# Substitutions in a minibinder against a DUF3805 domain protein

The target is a DUF3805 domain-containing protein from a Planctomycetota bacterium.

Target sequence: MPWYDTHGLRFIHPEGWQVERETDGDDWQVTVQSPESAFILIKPLGPIEDLDEAAEVTLETMREDYKDLEEEAAEEIIGGITCRGYDVNFSCLDLITTCQIRYLRAGDEAVLIMSQAADIDPPEYQIEMERLRRSISIQS

Starting binder: MTEEEKMLKIKLERLKKRIKEFIEENDFSDEEKKKVIASMIRDFNVLNVLYFLGIVFPKLEKR

All structures and binding changes here are computed rather than measured, with outcomes reflecting how a prediction rates each variant's interface.

## I to Y at position 41, R to H at 42, N to S at 45

The binder's I41 rests on the target's S37, L93 and I120, while R42 and N45 hydrogen-bond to the backbone of the target's P35–S37 loop. Can all three be replaced?

The mutant scores far below the starting design, which remains the current lead. No reliable pose emerges, so no single substitution can be blamed.

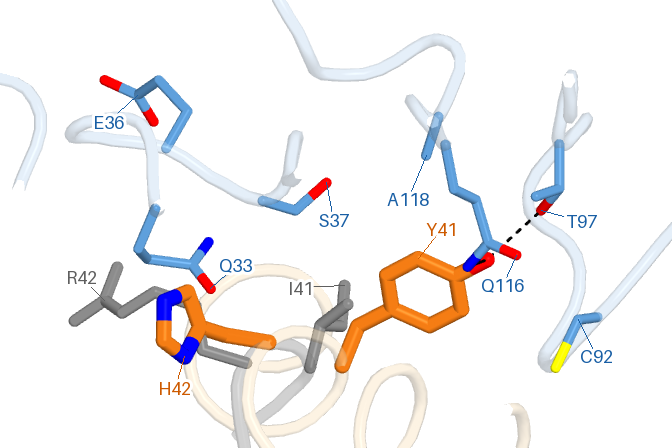
I41Y and R42H near the target's Q33, E36 and S37, with old side chains gray, new ones orange and target residues blue. Throughout, dashed lines are the polar contacts of just the one model drawn; the text counts only contacts that most of the models share.

## K to Q at position 20, L to F at 60

K20 forms a salt bridge with the target's D94, and L60 lies against its I48, A54 and V57. What follows from removing a charge and adding a ring?

The pair is predicted to weaken binding. Q20 only grazes D94, and although F60 keeps the leucine's partners, the binder's K59 loses its salt bridge to the target's E64. Lost charge pairing may be the cost.

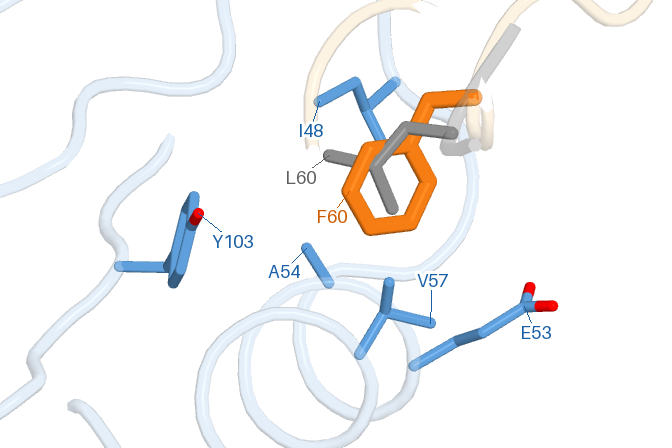
L60F beside the target's I48, E53, A54 and V57.

## K to S at position 16, R to N at 42, R to K at 63

K16 leans on the target's L93, R42 holds its loop backbone, and R63 pairs with its E53. Will shorter side chains do?

This mutant scores below the current lead. K63 keeps the salt bridge, but S16 hardly reaches L93, and N42 trades the backbone bonds for one to the target's Q33. Reach probably matters.

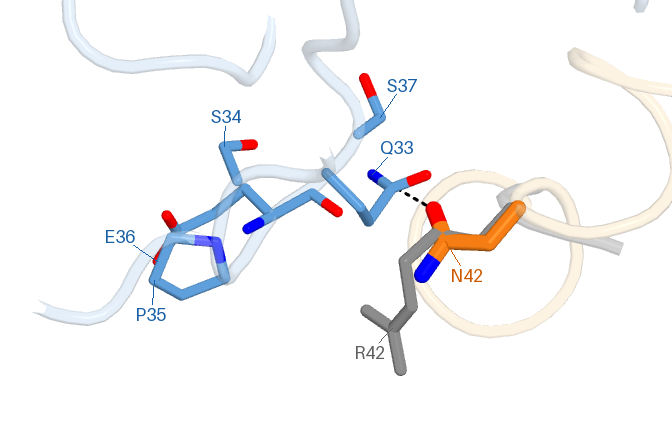
R42N with the target's Q33 to S37.

## I to M at position 41, F to I at 44, R to Y at 63

I41 and F44 share the target's L93, and R63 pairs with its E53. How do other greasy shapes and an uncharged ring fare?

Predicted binding weakens sharply. The model cannot place the binder confidently, leaving the cause open.

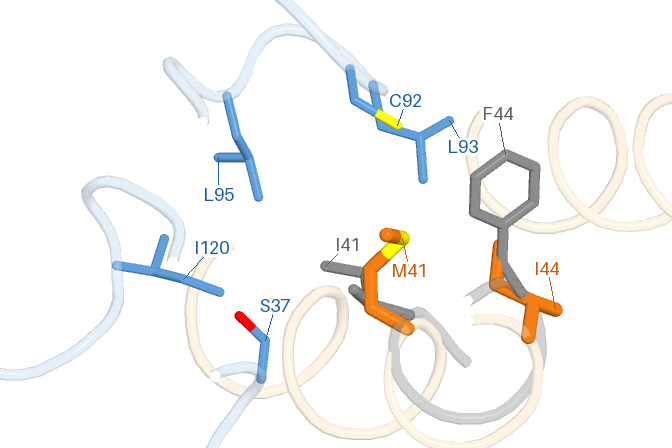
I41M and F44I by the target's C92, L93, L95 and I120.

## F to L at position 28, F to L at 52, R to L at 63

F28 touches the target's L95 and I120, F52 its T61, D65 and Y66, and R63 its E53. Can leucine stand in for each?

The mutant scores about level with the current lead and is not kept. L28 loses contact, L52 settles on the target's T61 and M62, and the salt bridges from the binder's positions 9 and 63 disappear. These contacts seem dispensable, unless new ones from R42 and V46 compensate.

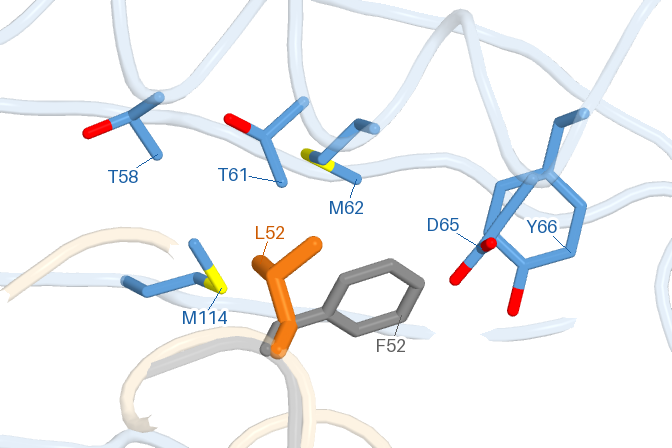
F52L among the target's T61, M62, D65 and Y66.

## F to H at position 57, L to W at 60

F57 covers the target's L45, and L60 its I48, A54 and V57. What do a polar ring and a bulky one do here?

They are predicted to weaken binding. The pose changes, with H57 on the target's I48 and W60 on its K43 and L45. Tryptophan may be too large for the leucine's site.

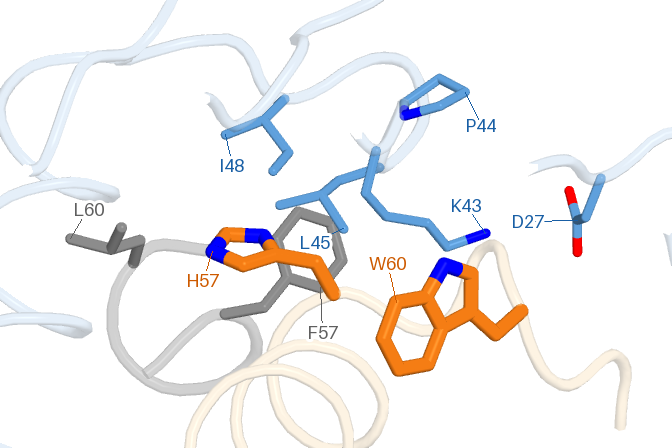
L60W and F57H near the target's K43, L45 and I48, with the old binder overlaid on the new pose.

## K to A at position 9, A to K at 38, F to Y at 52

K9 pairs with the target's D65, A38 sits against its E36, and F52 meets its Y66. What if lysine and alanine swap places and the ring gains a hydroxyl?

The score falls far below the current lead's, with no dependable pose. Since K9's salt bridge vanished harmlessly before, crowding at 38 or 52 is the likelier cause.

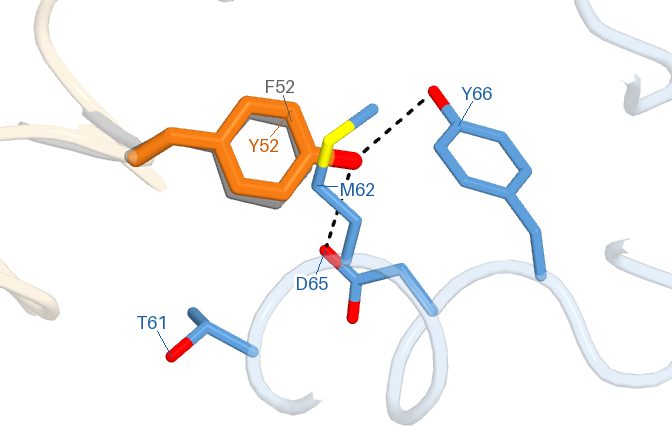
F52Y beside the target's T61, M62, D65 and Y66.

## L to Q at position 53, R to Y at 63

L53 lies on the target's strand residues K43 and L45, and R63 contacts its E53 and V57. Is there room for an amide and a phenol?

Binding is predicted to weaken greatly, and the pose is uncertain. Burying an amide against a greasy surface could be costly, but Y63 also appeared in an earlier steep drop.

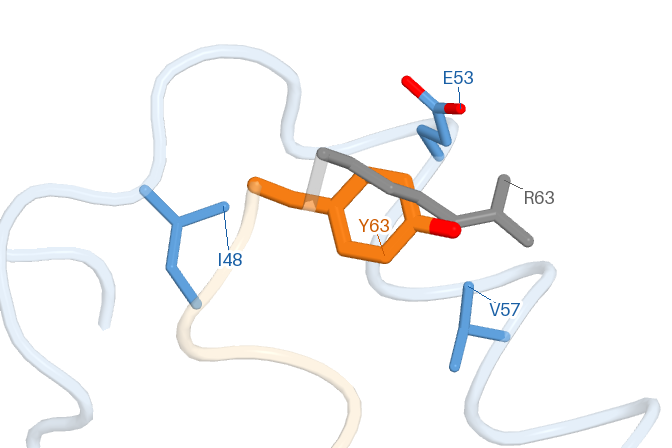
R63Y near the target's I48, E53 and V57.

## K to R at position 9, R to E at 42

K9 pairs with the target's D65, and R42 bonds to the backbone at its P35 and E36. What happens when one charge is kept and the other reversed?

This mutant lands far below the current lead, without a trustworthy pose. E42 is the natural suspect: glutamate cannot donate arginine's hydrogen bonds and may repel the target's E36.

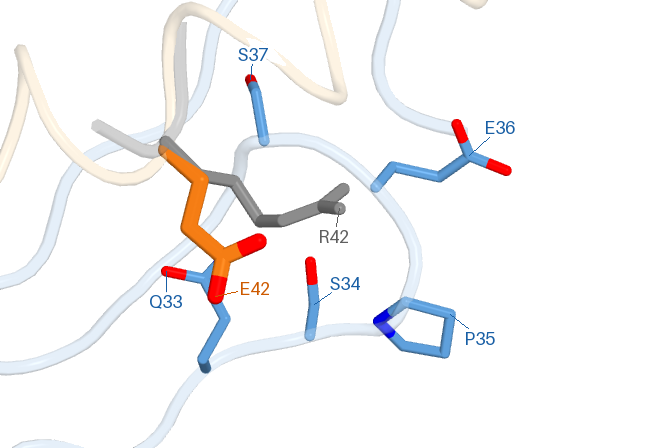
R42E facing the target's Q33 to S37.

## Y to F at position 51, L to M at 60

Y51 only brushes the target's D65, while L60 fits against its I48, A54 and V57. Do conservative substitutions matter?

Here they are predicted to weaken binding. The binder shifts, leaving F51 without a steady partner and M60 grazing the target's P47. All three replacements of L60 come in lower-scoring mutants, suggesting that leucine's shape suits this site.

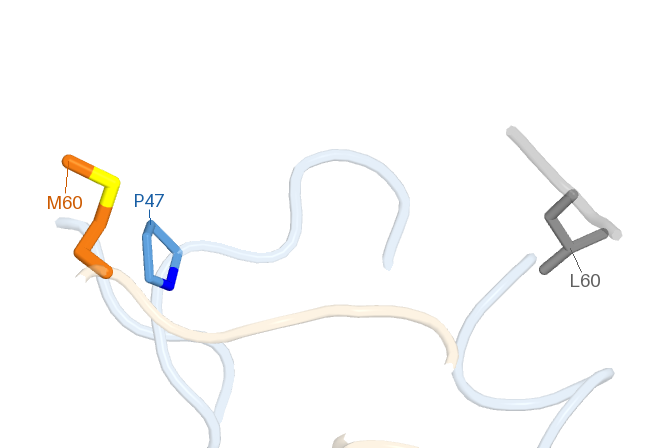
L60M near the target's P47, with the old binder overlaid on the new pose.

## F to L at position 52, L to I at 53

F52 rests on the target's T61, D65 and Y66, and L53 on its K43 and L45. Does their exact shape count?

Predicted binding is essentially unchanged, and the current lead stays. L52 meets the target's T61, M62 and M114, and I53 its K43 and L112. Both sites apparently accept another sizeable hydrophobic side chain.

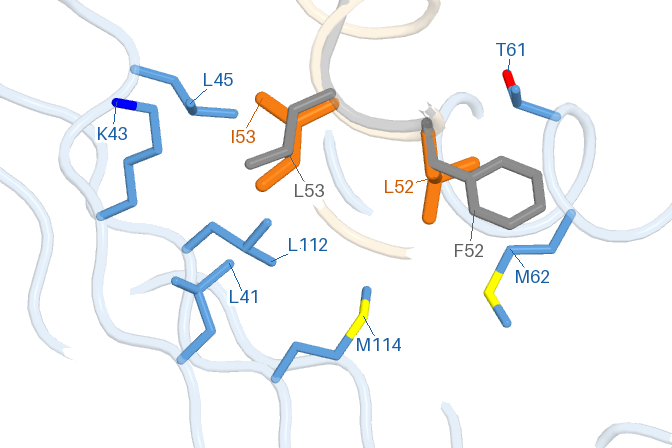
F52L and L53I with the target's K43, T61, M62, L112 and M114.

## K to L at position 35, V to I at 46

Neither K35 nor V46 steadily touches the target. Can changing them make a difference?

The pair is predicted to strengthen binding, and this mutant becomes the current lead. I46 reaches the target's Q33 and F39, and the binder's R42 gains a hydrogen bond to Q33. L35 still makes no steady contact, so isoleucine's extra carbon filling a gap is the likelier explanation, though neither substitution is tested alone.

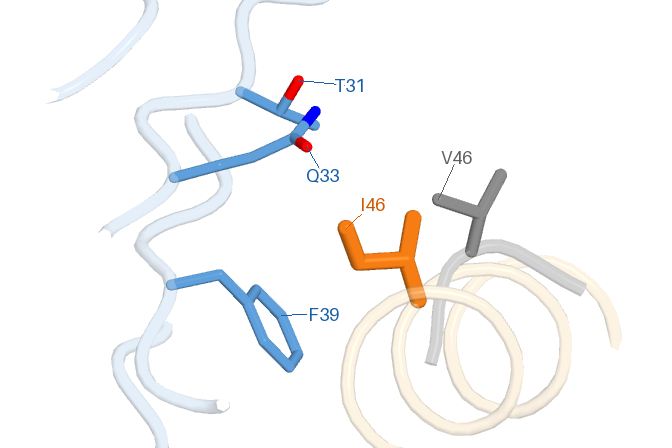
V46I against the target's T31, Q33 and F39.

## A to L at position 38, R to N at 42, V to F at 49

In the current lead, A38 touches the target's E36, R42 bonds to its Q33, S34 and E36, and V49 meets its M114. Can larger neighbors accompany a shorter residue 42?

The mutant scores far lower and has no credible pose. An earlier N42 mutant lost less, so L38 or F49 may add crowding.

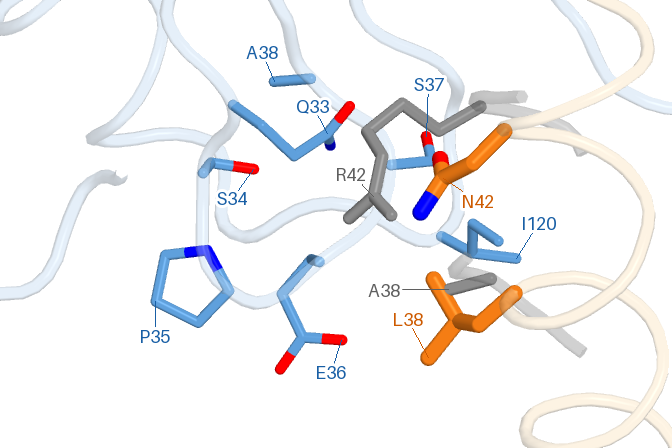
R42N and A38L along the target's Q33 to A38.

## L to I at position 53, E to F at 61

L53 now contacts the target's L45 and L112, while E61 has no steady partner. Is a new aromatic side chain useful?

This combination scores below the current lead, even though F61 reaches the target's G46, P47 and I48. I53 was tolerated earlier, which points toward F61, but the contacts do not explain the drop.

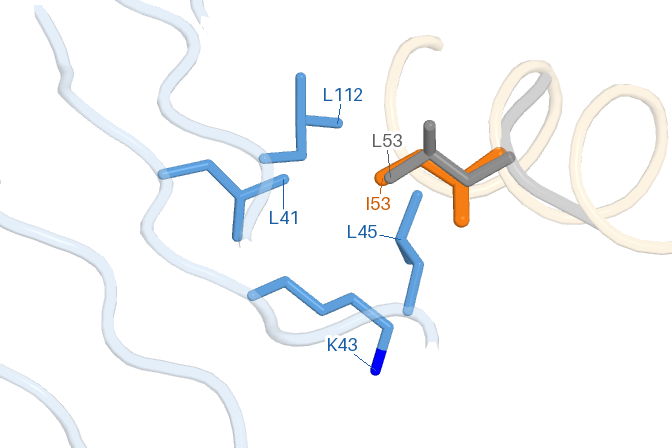
L53I among the target's L41, K43, L45 and L112.

## V to N at position 49, L to I at 53, F to V at 57

V49 touches the target's M114, L53 its L45 and L112, and F57 its L45. What comes of putting an amide in this greasy stretch and trimming a ring?

Binding is predicted to strengthen, making this the current lead, with L35 and I46 retained. N49 stays against M114 and hydrogen-bonds to the target's Q116, I53 meets its K43 and L112, and V57 still covers L45. Satisfying a polar partner plausibly helps, though the three substitutions share the credit.

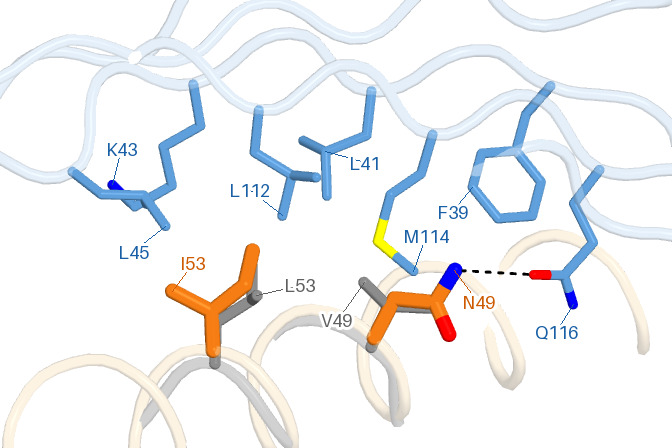
L53I and V49N with the target's K43, L112, M114 and Q116.

## R to T at position 42, F to V at 52

R42 spans the target's Q33 to F39, and F52 covers its T61, M62, D65 and Y66. Can small branched residues serve?

A large loss of binding is predicted. T42 still bonds to the loop backbone but loses the hydrogen bond to Q33 and the contact with F39, while V52 gives up D65 and Y66. Both probably leave too much space unfilled.

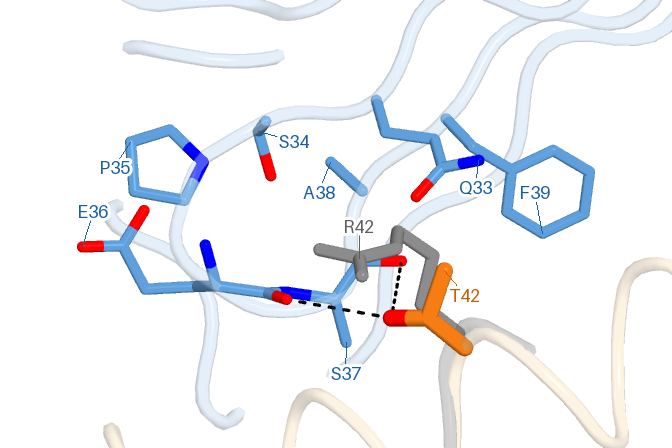
R42T beside the target's Q33 to F39.

## I to V at position 19, I to F at 55

I19 touches the target's L93, and I55 its T61. What if one shrinks and the other grows?

The mutant ranks far below the current lead. V19 loses L93, and F55 finds no partner beyond T61, while the binder's V56 and V57 lose contacts. The ring may disturb its neighbors, or V19 may loosen the binder's own fold.

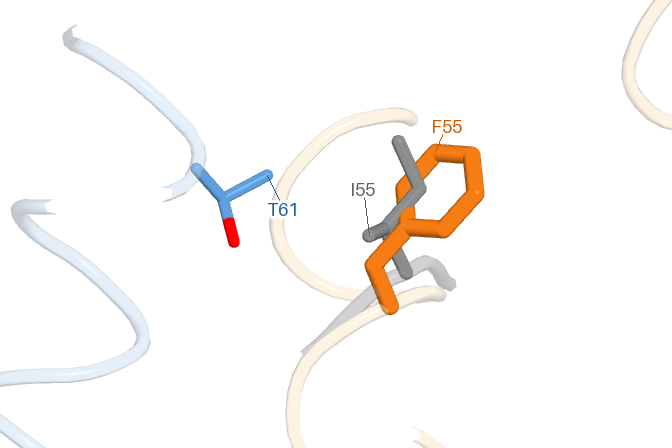
I55F against the target's T61.

## F to L at position 28, N to H at 48, I to Q at 53

F28 touches the target's I120, N48 hydrogen-bonds to its Y66, and I53 lies on its K43 and L112. How does this more polar set fare?

It is predicted to weaken binding greatly, although H48 bonds to both the target's D65 and Y66. L28 loses contact, as it did harmlessly before. Q53 sits against the target's L45 and L112, and an amide among leucines may explain why both Q53 mutants score so poorly.

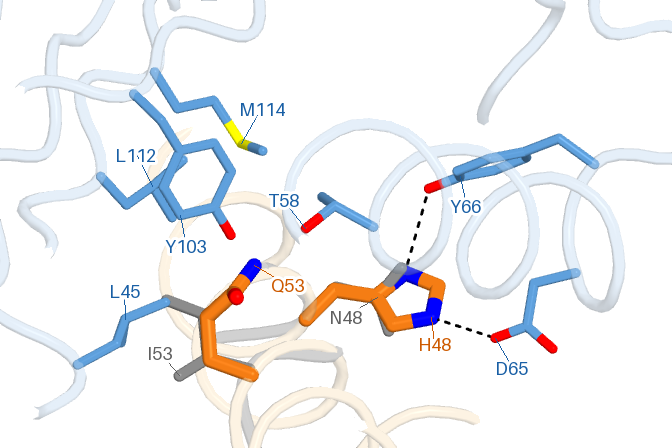
I53Q and N48H near the target's L45, D65, Y66 and L112.

## The final design and what the target favors

The best design carries K to L at position 35, V to I at 46, V to N at 49, L to I at 53 and F to V at 57. It scores far above the start, with a confidently predicted interface.

Final binder: MTEEEKMLKIKLERLKKRIKEFIEENDFSDEEKKLVIASMIRDFNILNNLYFIGIVVPKLEKR

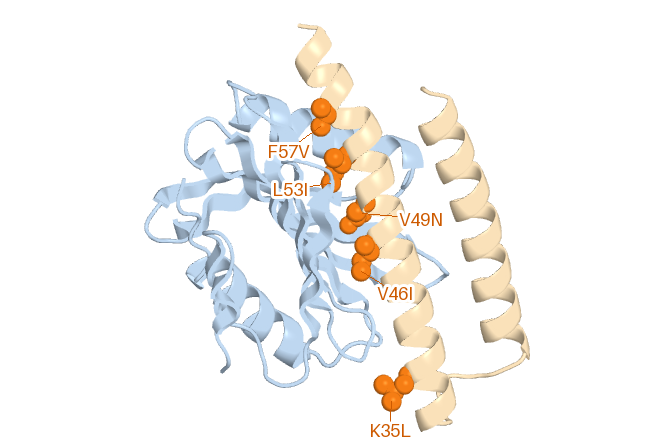
The final complex, with the target pale blue, the binder pale orange and substituted side chains as orange spheres.

The binder's second helix carries most of the interface. Because substitutions always come in groups, individual preferences are inferences. The predictions favor arginine at 42 for the target's Q33 and adjoining loop, isoleucine at 46 over its F39, and asparagine at 49 to pair with its Q116. They also favor hydrophobic packing: the binder's I19, I41 and F44 around the target's C92 and L93, phenylalanine or leucine at 52 against its T61 and M62, isoleucine or leucine at 53 by its L112, and leucine at 60 between its I48 and V57. Valine suffices at 57, and the salt bridges from K9 and R63 look less important.

The predictions disfavor shortening R42 or reversing its charge, glutamine at 53, replacing L60, and added bulk at 38, 49 or 55.